The surface that this nanobody covered was a patch of beta strands and neighbouring loops, with hydrophobic and aromatic side chains on the strands and a glutamate in one loop. It belonged to the S4 RNA-binding domain of tyrosine--tRNA ligase from Streptococcus pneumoniae. Every structure and every verdict on binding here came from computation, with no experiment behind it.

The target sequence was: NNIVELLVSSGIVNSKRQAREDVQNGAIYVNGDRIQDLDYVLSDADKLENELTVIRRGKKKYFVLTY

The nanobody started as: EVQLVESGGGVVQPGGSLRLSCAASGFSVRYSFMYWYRQAAGIERELIASIDALGGIDYVDSVKGRFTISRDNSENTMYLQMNSLRAEDTGLYYCARPVIRPNSITPPDENVELYWGQGTLVTVSS

In silico complex, binder last:
Amino acid sequence: NNIVELLVSSGIVNSKRQAREDVQNGAIYVNGDRIQDLDYVLSDADKLENELTVIRRGKKKYFVLTY
Amino acid sequence: EVQLVESGGGVVQPGGSLRLSCAASGFSVRYSFMYWYRQAAGIERELIASIDALGGIDYVDSVKGRFTISRDNSENTMYLQMNSLRAEDTGLYYCARPVIRPNSITPPDENVELYWGQGTLVTVSS
Repeated sequence: NNIVELLVSSGIVNSKRQAREDVQNGAIYVNGDRIQDLDYVLSDADKLENELTVIRRGKKKYFVLTY
Repeated sequence: EVQLVESGGGVVQPGGSLRLSCAASGFSVRYSFMYWYRQAAGIERELIASIDALGGIDYVDSVKGRFTISRDNSENTMYLQMNSLRAEDTGLYYCARPVIRPNSITPPDENVELYWGQGTLVTVSS
């Protein structure tokens, strides 16, 4: 699942169109790193202490994915 | 289970310093959203400092430049260094962290469910 599909399936963004726009506009951060690659796929490197990934949408909306 | 225990409160003169500790158990302070709140008599608790999961720090204007939030991952403890204390800093100081659910929003400034410590009292007496 790429970042666009993840944003929609997790409920962070309501549509694939909005998710692509947010990624392209630089509004999406994974563990503090801006992700603008629409094909980006989360990997083990994105798991903090193998327990969580922090996604930020825009300035203040945080999501915590737990494993 | 999540527990937060504050310590380090006491009585100081204006201009003095105190260092508050928030010892955490049941979770790692590394990569955690954590907050300091204070409550003066007759007033609602006020968020005064926050540290986000990635080490980003924010303060309210009234404490900026005087208070410093930090954490020590090896001691699993968050700190609040309070310098240049004023009478209006008197109050009960709480540490807090959000209750985290999978795929949850945990912003520092929204009304989310929080775990709280019992508080530590700071009195700045003239």

Residues were numbered sequentially along each chain, without an antibody scheme. In the binder's CDR1, R30 formed a salt bridge with target E49, Y31 lay against target L48 and E49, and F33 rested on target Y62 and V64. In CDR2, D52 hydrogen-bonded to target Y62 and L54 met target N31. From CDR3, I100, I105 and P108 touched target V64, F63 and Y62, respectively. Each round applied substitutions to the best design so far, the parent sequence, and was judged against it.

Round one changed R to W at position 101 and T to F at position 106, and it ranked worse. Binder R101 had no stable partner, and T106 only grazed target Y62 and V64. Aromatic rings can bury hydrophobic surface when they have room, but this variant could not be placed reliably on the target, so crowding in CDR3 was only a possible explanation.

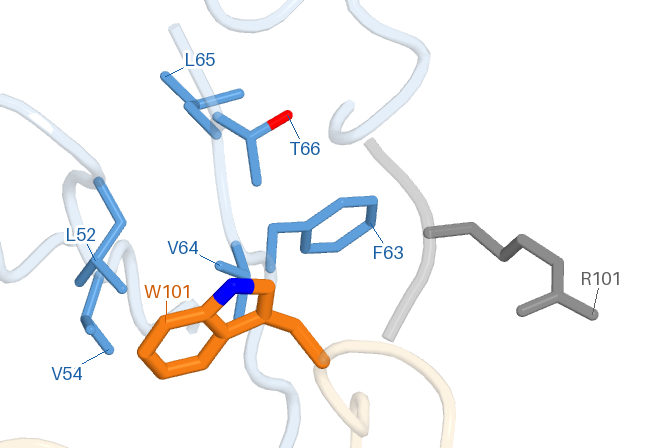
R to W at position 101 is overlaid on the parent's pose near target L52, V54 and F63 to T66, with the old side chain gray, the new one orange and target residues blue. The close-ups each come from a single predicted structure, whose polar contacts are dashed; some don't hold up in repeat predictions, and the text doesn't count them.

In round two, R to A at position 30, Y to V at position 31 and P to S at position 102 were predicted to weaken binding. Alanine could not make the salt bridge to target E49, and valine offered less surface than tyrosine to target L48 and E49. Binder P102 had only brushed target T66. No dependable pose emerged, plausibly because CDR1 had less to grip with.

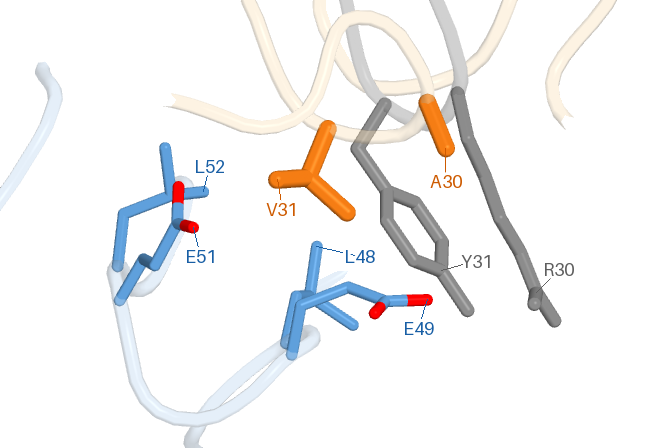
Y to V at position 31 and R to A at position 30 appear beside target L48, E49, E51 and L52.

Round three paired P to L at position 102 with T to W at position 106 and ranked worse. Both original residues had made only glancing contact, proline with target T66 and threonine with target Y62 and V64. The variant's placement was uncertain, a hint that a light contact need not mean an empty pocket.

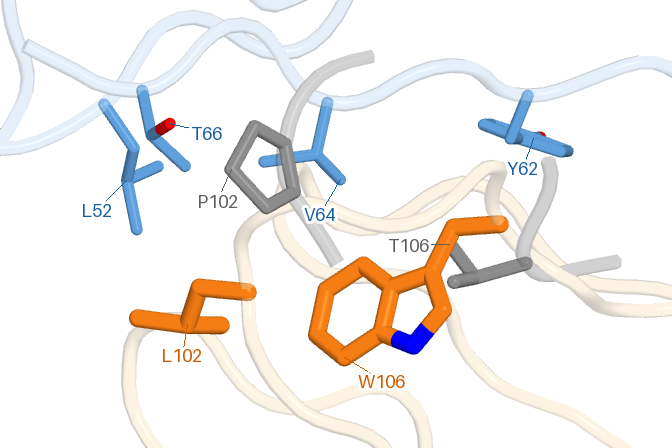
T to W at position 106 and P to L at position 102 are shown with target L52, Y62, V64 and T66.

R to E at position 30, F to N at position 33 and T to N at position 106 made up round four, which was predicted to weaken binding. A negative charge replaced the partner of target E49, and a small polar amide replaced the ring on target Y62 and V64, which binder T106 had also skimmed. Repulsion or lost packing could have been responsible, though there was no trustworthy pose to check.

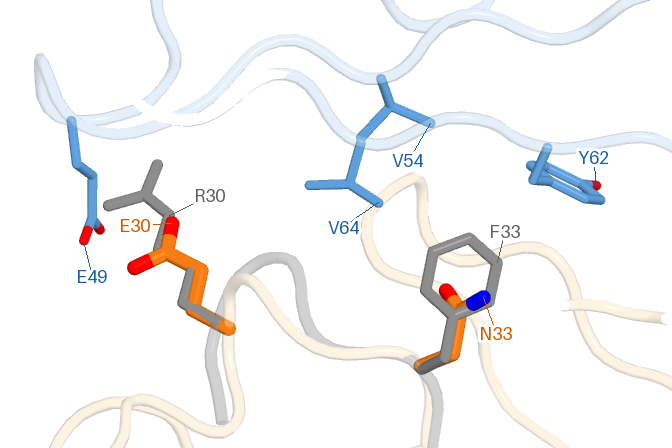
F to N at position 33 and R to E at position 30 are overlaid on the parent's pose by target E49, V54, Y62 and V64.

Round five changed I to L at position 100 and I to V at position 105, and the result ranked far better. Binder L100 kept the contact with target V64 and added T66. Where I105 had met only target F63, V105 nestled among S10, I12, F63 and L65. Elsewhere, binder N103 gained a backbone hydrogen bond with target T66, S104 also bonded to T66, and F33 reached target V54. The reshaped side chains may have let CDR3 settle along the target strand, although neither could be credited alone. This became the parent sequence.

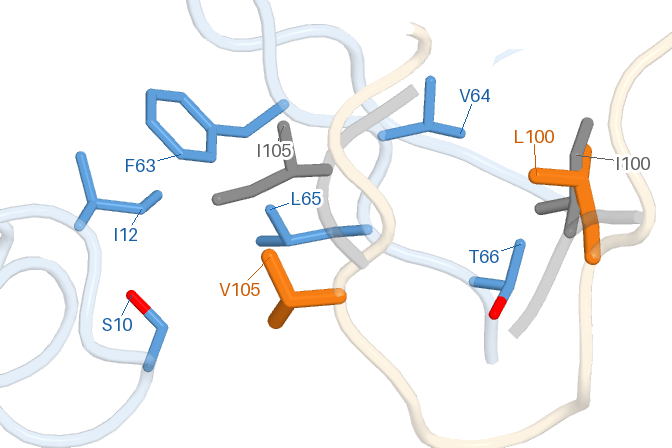
I to V at position 105 and I to L at position 100 appear with target S10, I12 and F63 to T66, the old binder overlaid on the new pose.

With P to R at position 102 and S to K at position 104, round six ranked far worse. Binder R102 leaned on target Y67, which proline had scarcely reached. K104 kept the backbone-to-backbone bond with target T66 but lost serine's other hydrogen bonds to it. A short hydroxyl probably suited this close approach better than a long charged chain, and losing proline's rigidity may also have mattered.

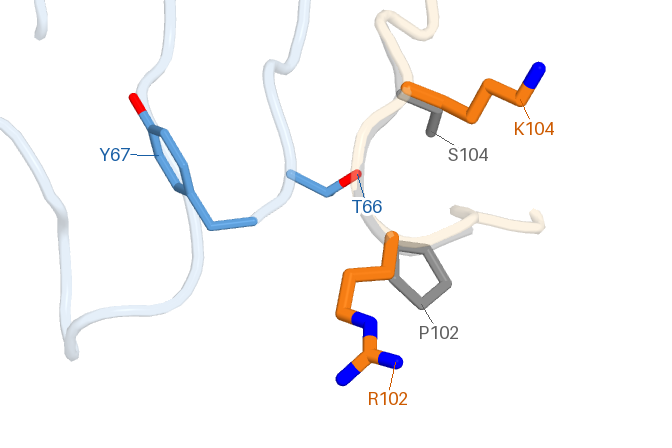
S to K at position 104 and P to R at position 102 are drawn with target T66 and Y67.

Round seven combined Y to H at position 31, N to G at position 103 and N to Y at position 111, and was predicted to strengthen binding. Binder H31 stayed against target L48 and E49 and added a hydrogen bond to E49. G103 preserved the backbone bond to target T66, which needed no side chain, and Y111 reached target V64, where asparagine had found no lasting contact. Binder S28 and R30 gained packing against target E49, F33 traded target V54 and Y62 for L52, and L100 left target V64. The benefit could not be assigned to one substitution, and all three entered the parent sequence.

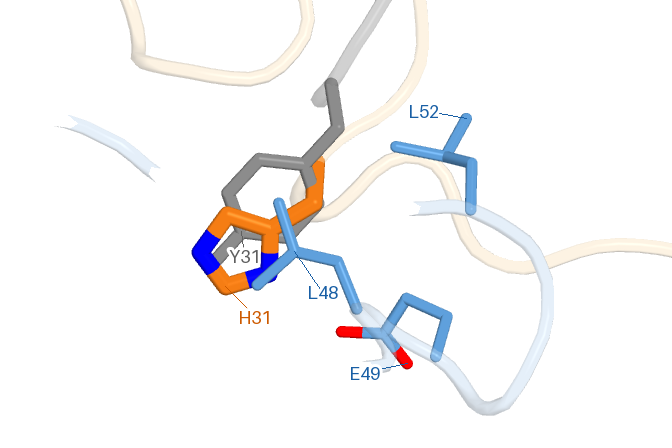
Y to H at position 31 is shown beside target L48, E49 and L52.

In round eight, S to R at position 28 and L to T at position 54 ranked far worse. Binder S28 had touched target E49, and L54 had covered target N31 and V54. Arginine might have paired with the glutamate, but no reliable complex was obtained. Its bulk, or threonine's smaller hydrophobic surface, could have been the cost.

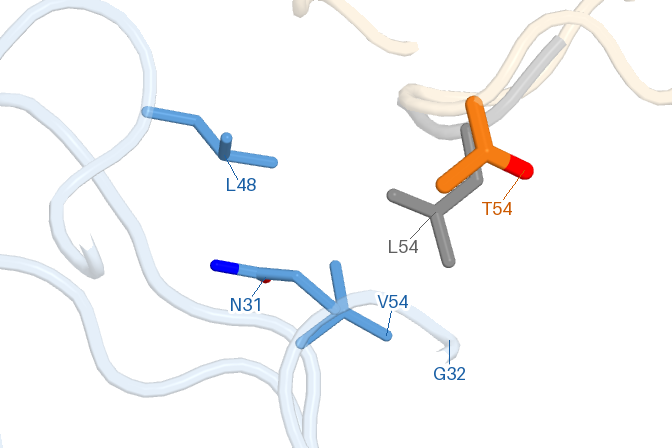
L to T at position 54 is overlaid on the parent's pose near target N31, G32, L48 and V54.

Round nine brought F to R at position 33, A to L at position 53 and Y to F at position 111, which were predicted to weaken binding greatly. Binder F33 had sat on target L52 and V64, A53 had grazed target L52 and V54, and Y111 had touched target V64. The new pose was unresolved. Burying a charge on that hydrophobic patch seemed the likeliest problem, with crowding by leucine another candidate.

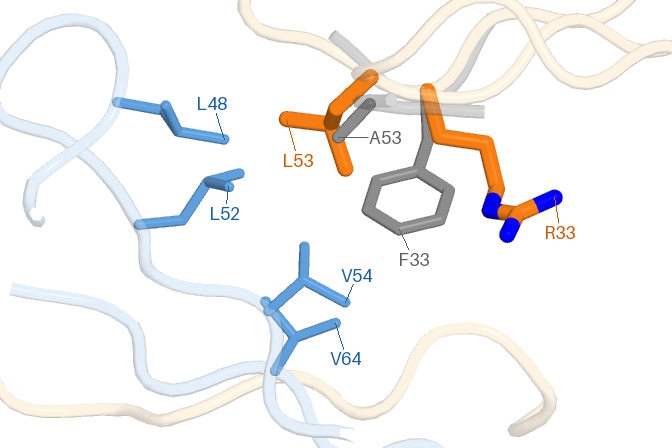
A to L at position 53 and F to R at position 33 are overlaid on the parent's pose by target L48, L52, V54 and V64.

Round ten, with L to V at position 100, G to Q at position 103 and P to V at position 108, ranked worse. Binder position 100 moved from target E51 to V64 and T66, and Q103 added a bond to target T66 and contact with Y67. V108 gained a backbone bond with target Y62 but lost proline's packing on V64. Binder R30, F33 and L54 lost packing on target E49, L52 and V54, respectively, while F33 regained target V54 and Y62. These mixed changes did not readily explain the outcome.

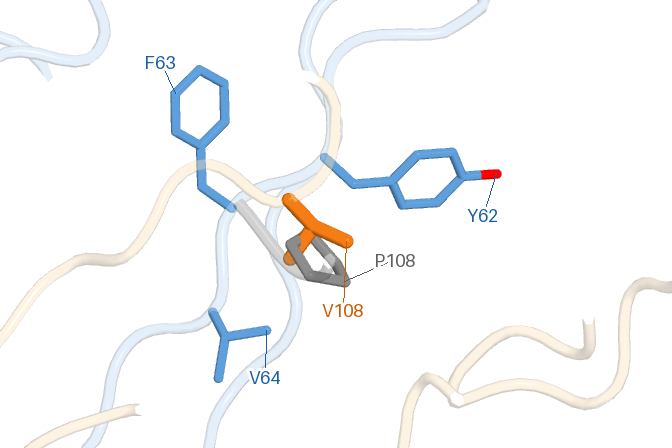
P to V at position 108 appears with target Y62, F63 and V64.

L to S at position 100 and P to F at position 107, in round eleven, were predicted to weaken binding sharply. Binder L100 had rested against target E51, and P107 against target F63. The variant lacked a credible pose, perhaps because CDR3 had lost both a hydrophobic leucine and a proline that restrained its shape.

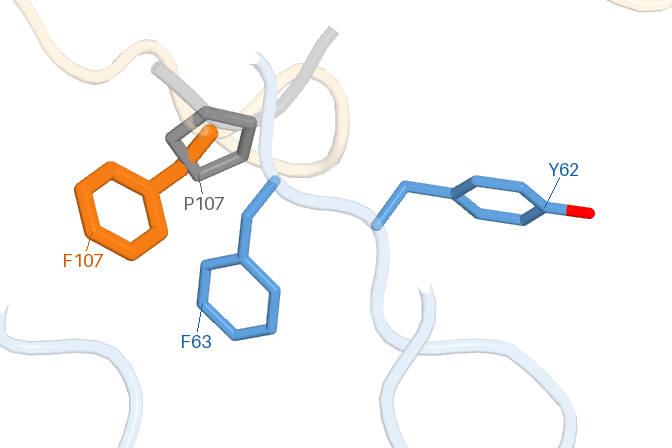
P to F at position 107 is drawn beside target Y62 and F63.

Round twelve changed H to Y at position 31 and P to I at position 108, and it ranked better. Binder Y31 gave up histidine's hydrogen bond but still covered target L48 and E49. Unlike proline, isoleucine has a backbone NH to donate, and I108 formed a backbone bond with target Y62. Valine had done that too, but isoleucine also retained packing on both Y62 and V64, a possible advantage that the accompanying substitutions left unproven. Binder F33 returned from target L52 to V54 and Y62, and L100 regained target V64, while binder S28 and L54 shed some packing. Both substitutions passed into the parent sequence.

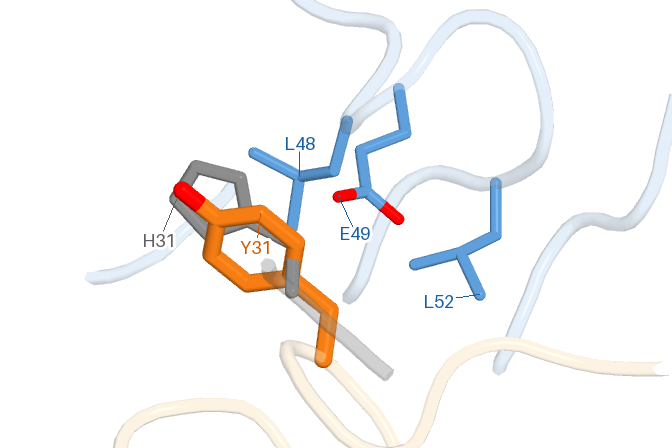
H to Y at position 31 is shown with target L48, E49 and L52.

Round thirteen tried I to T at position 57 and P to R at position 107, leaving the ranking about level. Neither residue at binder position 57 engaged the target steadily. R107 kept proline's contact with target F63, possibly offsetting the cost of sitting near the like charge of target K61. The parent sequence was retained.

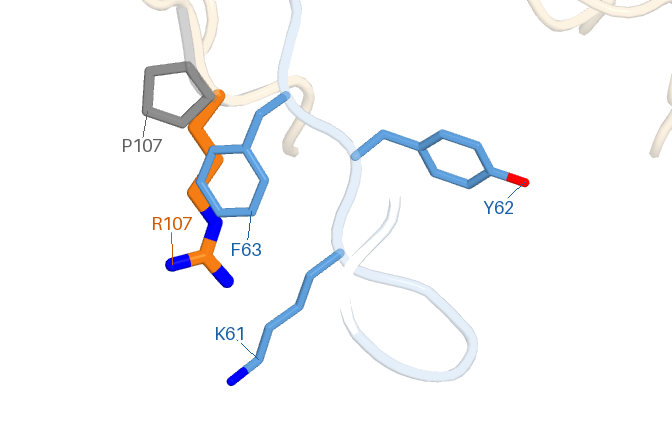
P to R at position 107 appears near target K61, Y62 and F63.

In round fourteen, L to E at position 54 and T to L at position 106 ranked far worse. Binder L54 had lain against target N31, and T106 had shared a backbone bond with target V64. With no convincing pose, the cause remained open: glutamate put a charge into a packing contact, while leucine removed the beta-branching that tends to favor an extended strand.

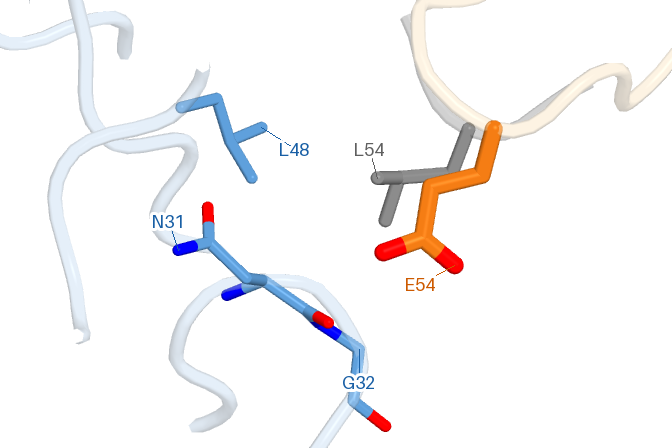
L to E at position 54 is overlaid on the parent's pose beside target N31, G32 and L48.

Predicted binding was essentially unchanged by round fifteen's I to T at position 57 and E to D at position 110. Neither binder position held a persistent target contact before or after, which probably explained the tolerance. Neither substitution was kept.

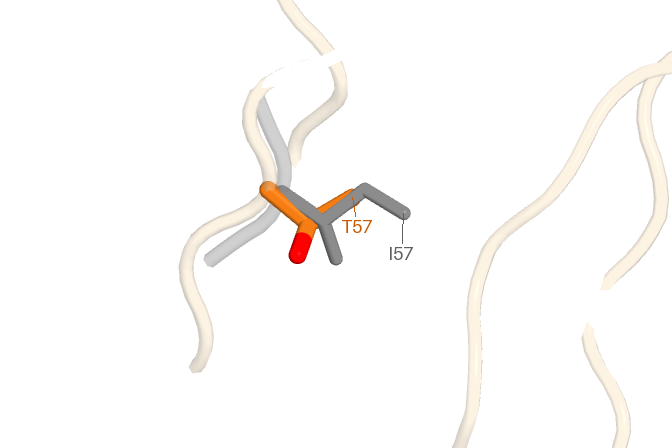
I to T at position 57 is shown with no target residue near enough to draw.

Round sixteen changed P to F at position 102 and T to Y at position 106, and ranked far worse. Binder F102 turned a faint contact with target Y67 into packing, and Y106 kept the backbone bond to target V64 while leaning on T66. Binder R101 and G103 gained bonds to target T66 and R30 a salt bridge to target E49, though L100 lost target V64. The contacts did not account for so large a drop, and strain in the loop was only a guess.

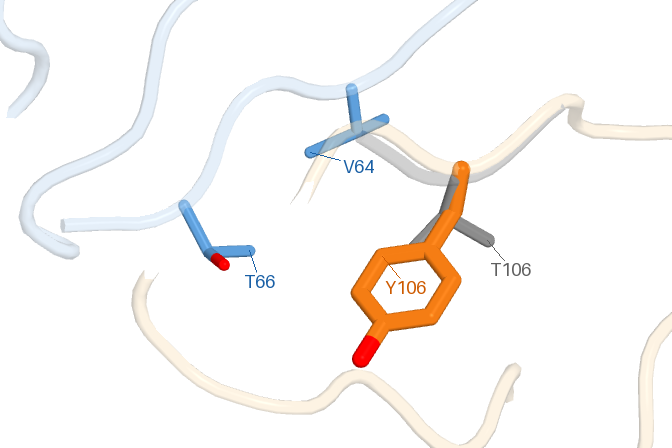
T to Y at position 106 is drawn with target V64 and T66.

The best design overall came from round twelve and ranked far better than the start. It differed by carrying L100, G103, V105, I108 and Y111, and its interface was predicted with confidence.

Its sequence was: EVQLVESGGGVVQPGGSLRLSCAASGFSVRYSFMYWYRQAAGIERELIASIDALGGIDYVDSVKGRFTISRDNSENTMYLQMNSLRAEDTGLYYCARPVLRPGSVTPIDEYVELYWGQGTLVTVSS

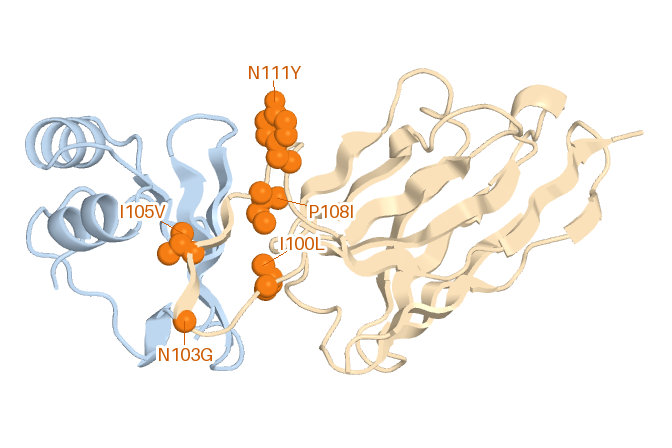
The whole final complex shows the target in pale blue and the binder in pale orange, with side chains that differ from the start as orange spheres.

What, then, did this target want? The predictions favored a CDR3 running along its strand, with backbone bonds from binder G103 and S104 to target T66, T106 to target V64, and I108 to target Y62. They favored aliphatic side chains around that pairing: valine at binder position 105 among target S10, I12, F63 and L65, leucine at 100 on target V64, and isoleucine at 108 across target Y62 and V64. Outside CDR3, they favored an aromatic ring at binder position 31 over target L48 and E49, serine at 28 bonding to E49, phenylalanine at 33 on target V54, Y62 and V64, and leucine at 54 against target N31.

Because substitutions always came in groups, the cautions were less certain for any single position. The predictions argued against replacing binder P102 or T106, especially with bulky residues, against polar or charged side chains at 33 and 54, and against a long charged one at 104. They favored keeping the strand pairing and its close hydrophobic fit over simply adding contacts.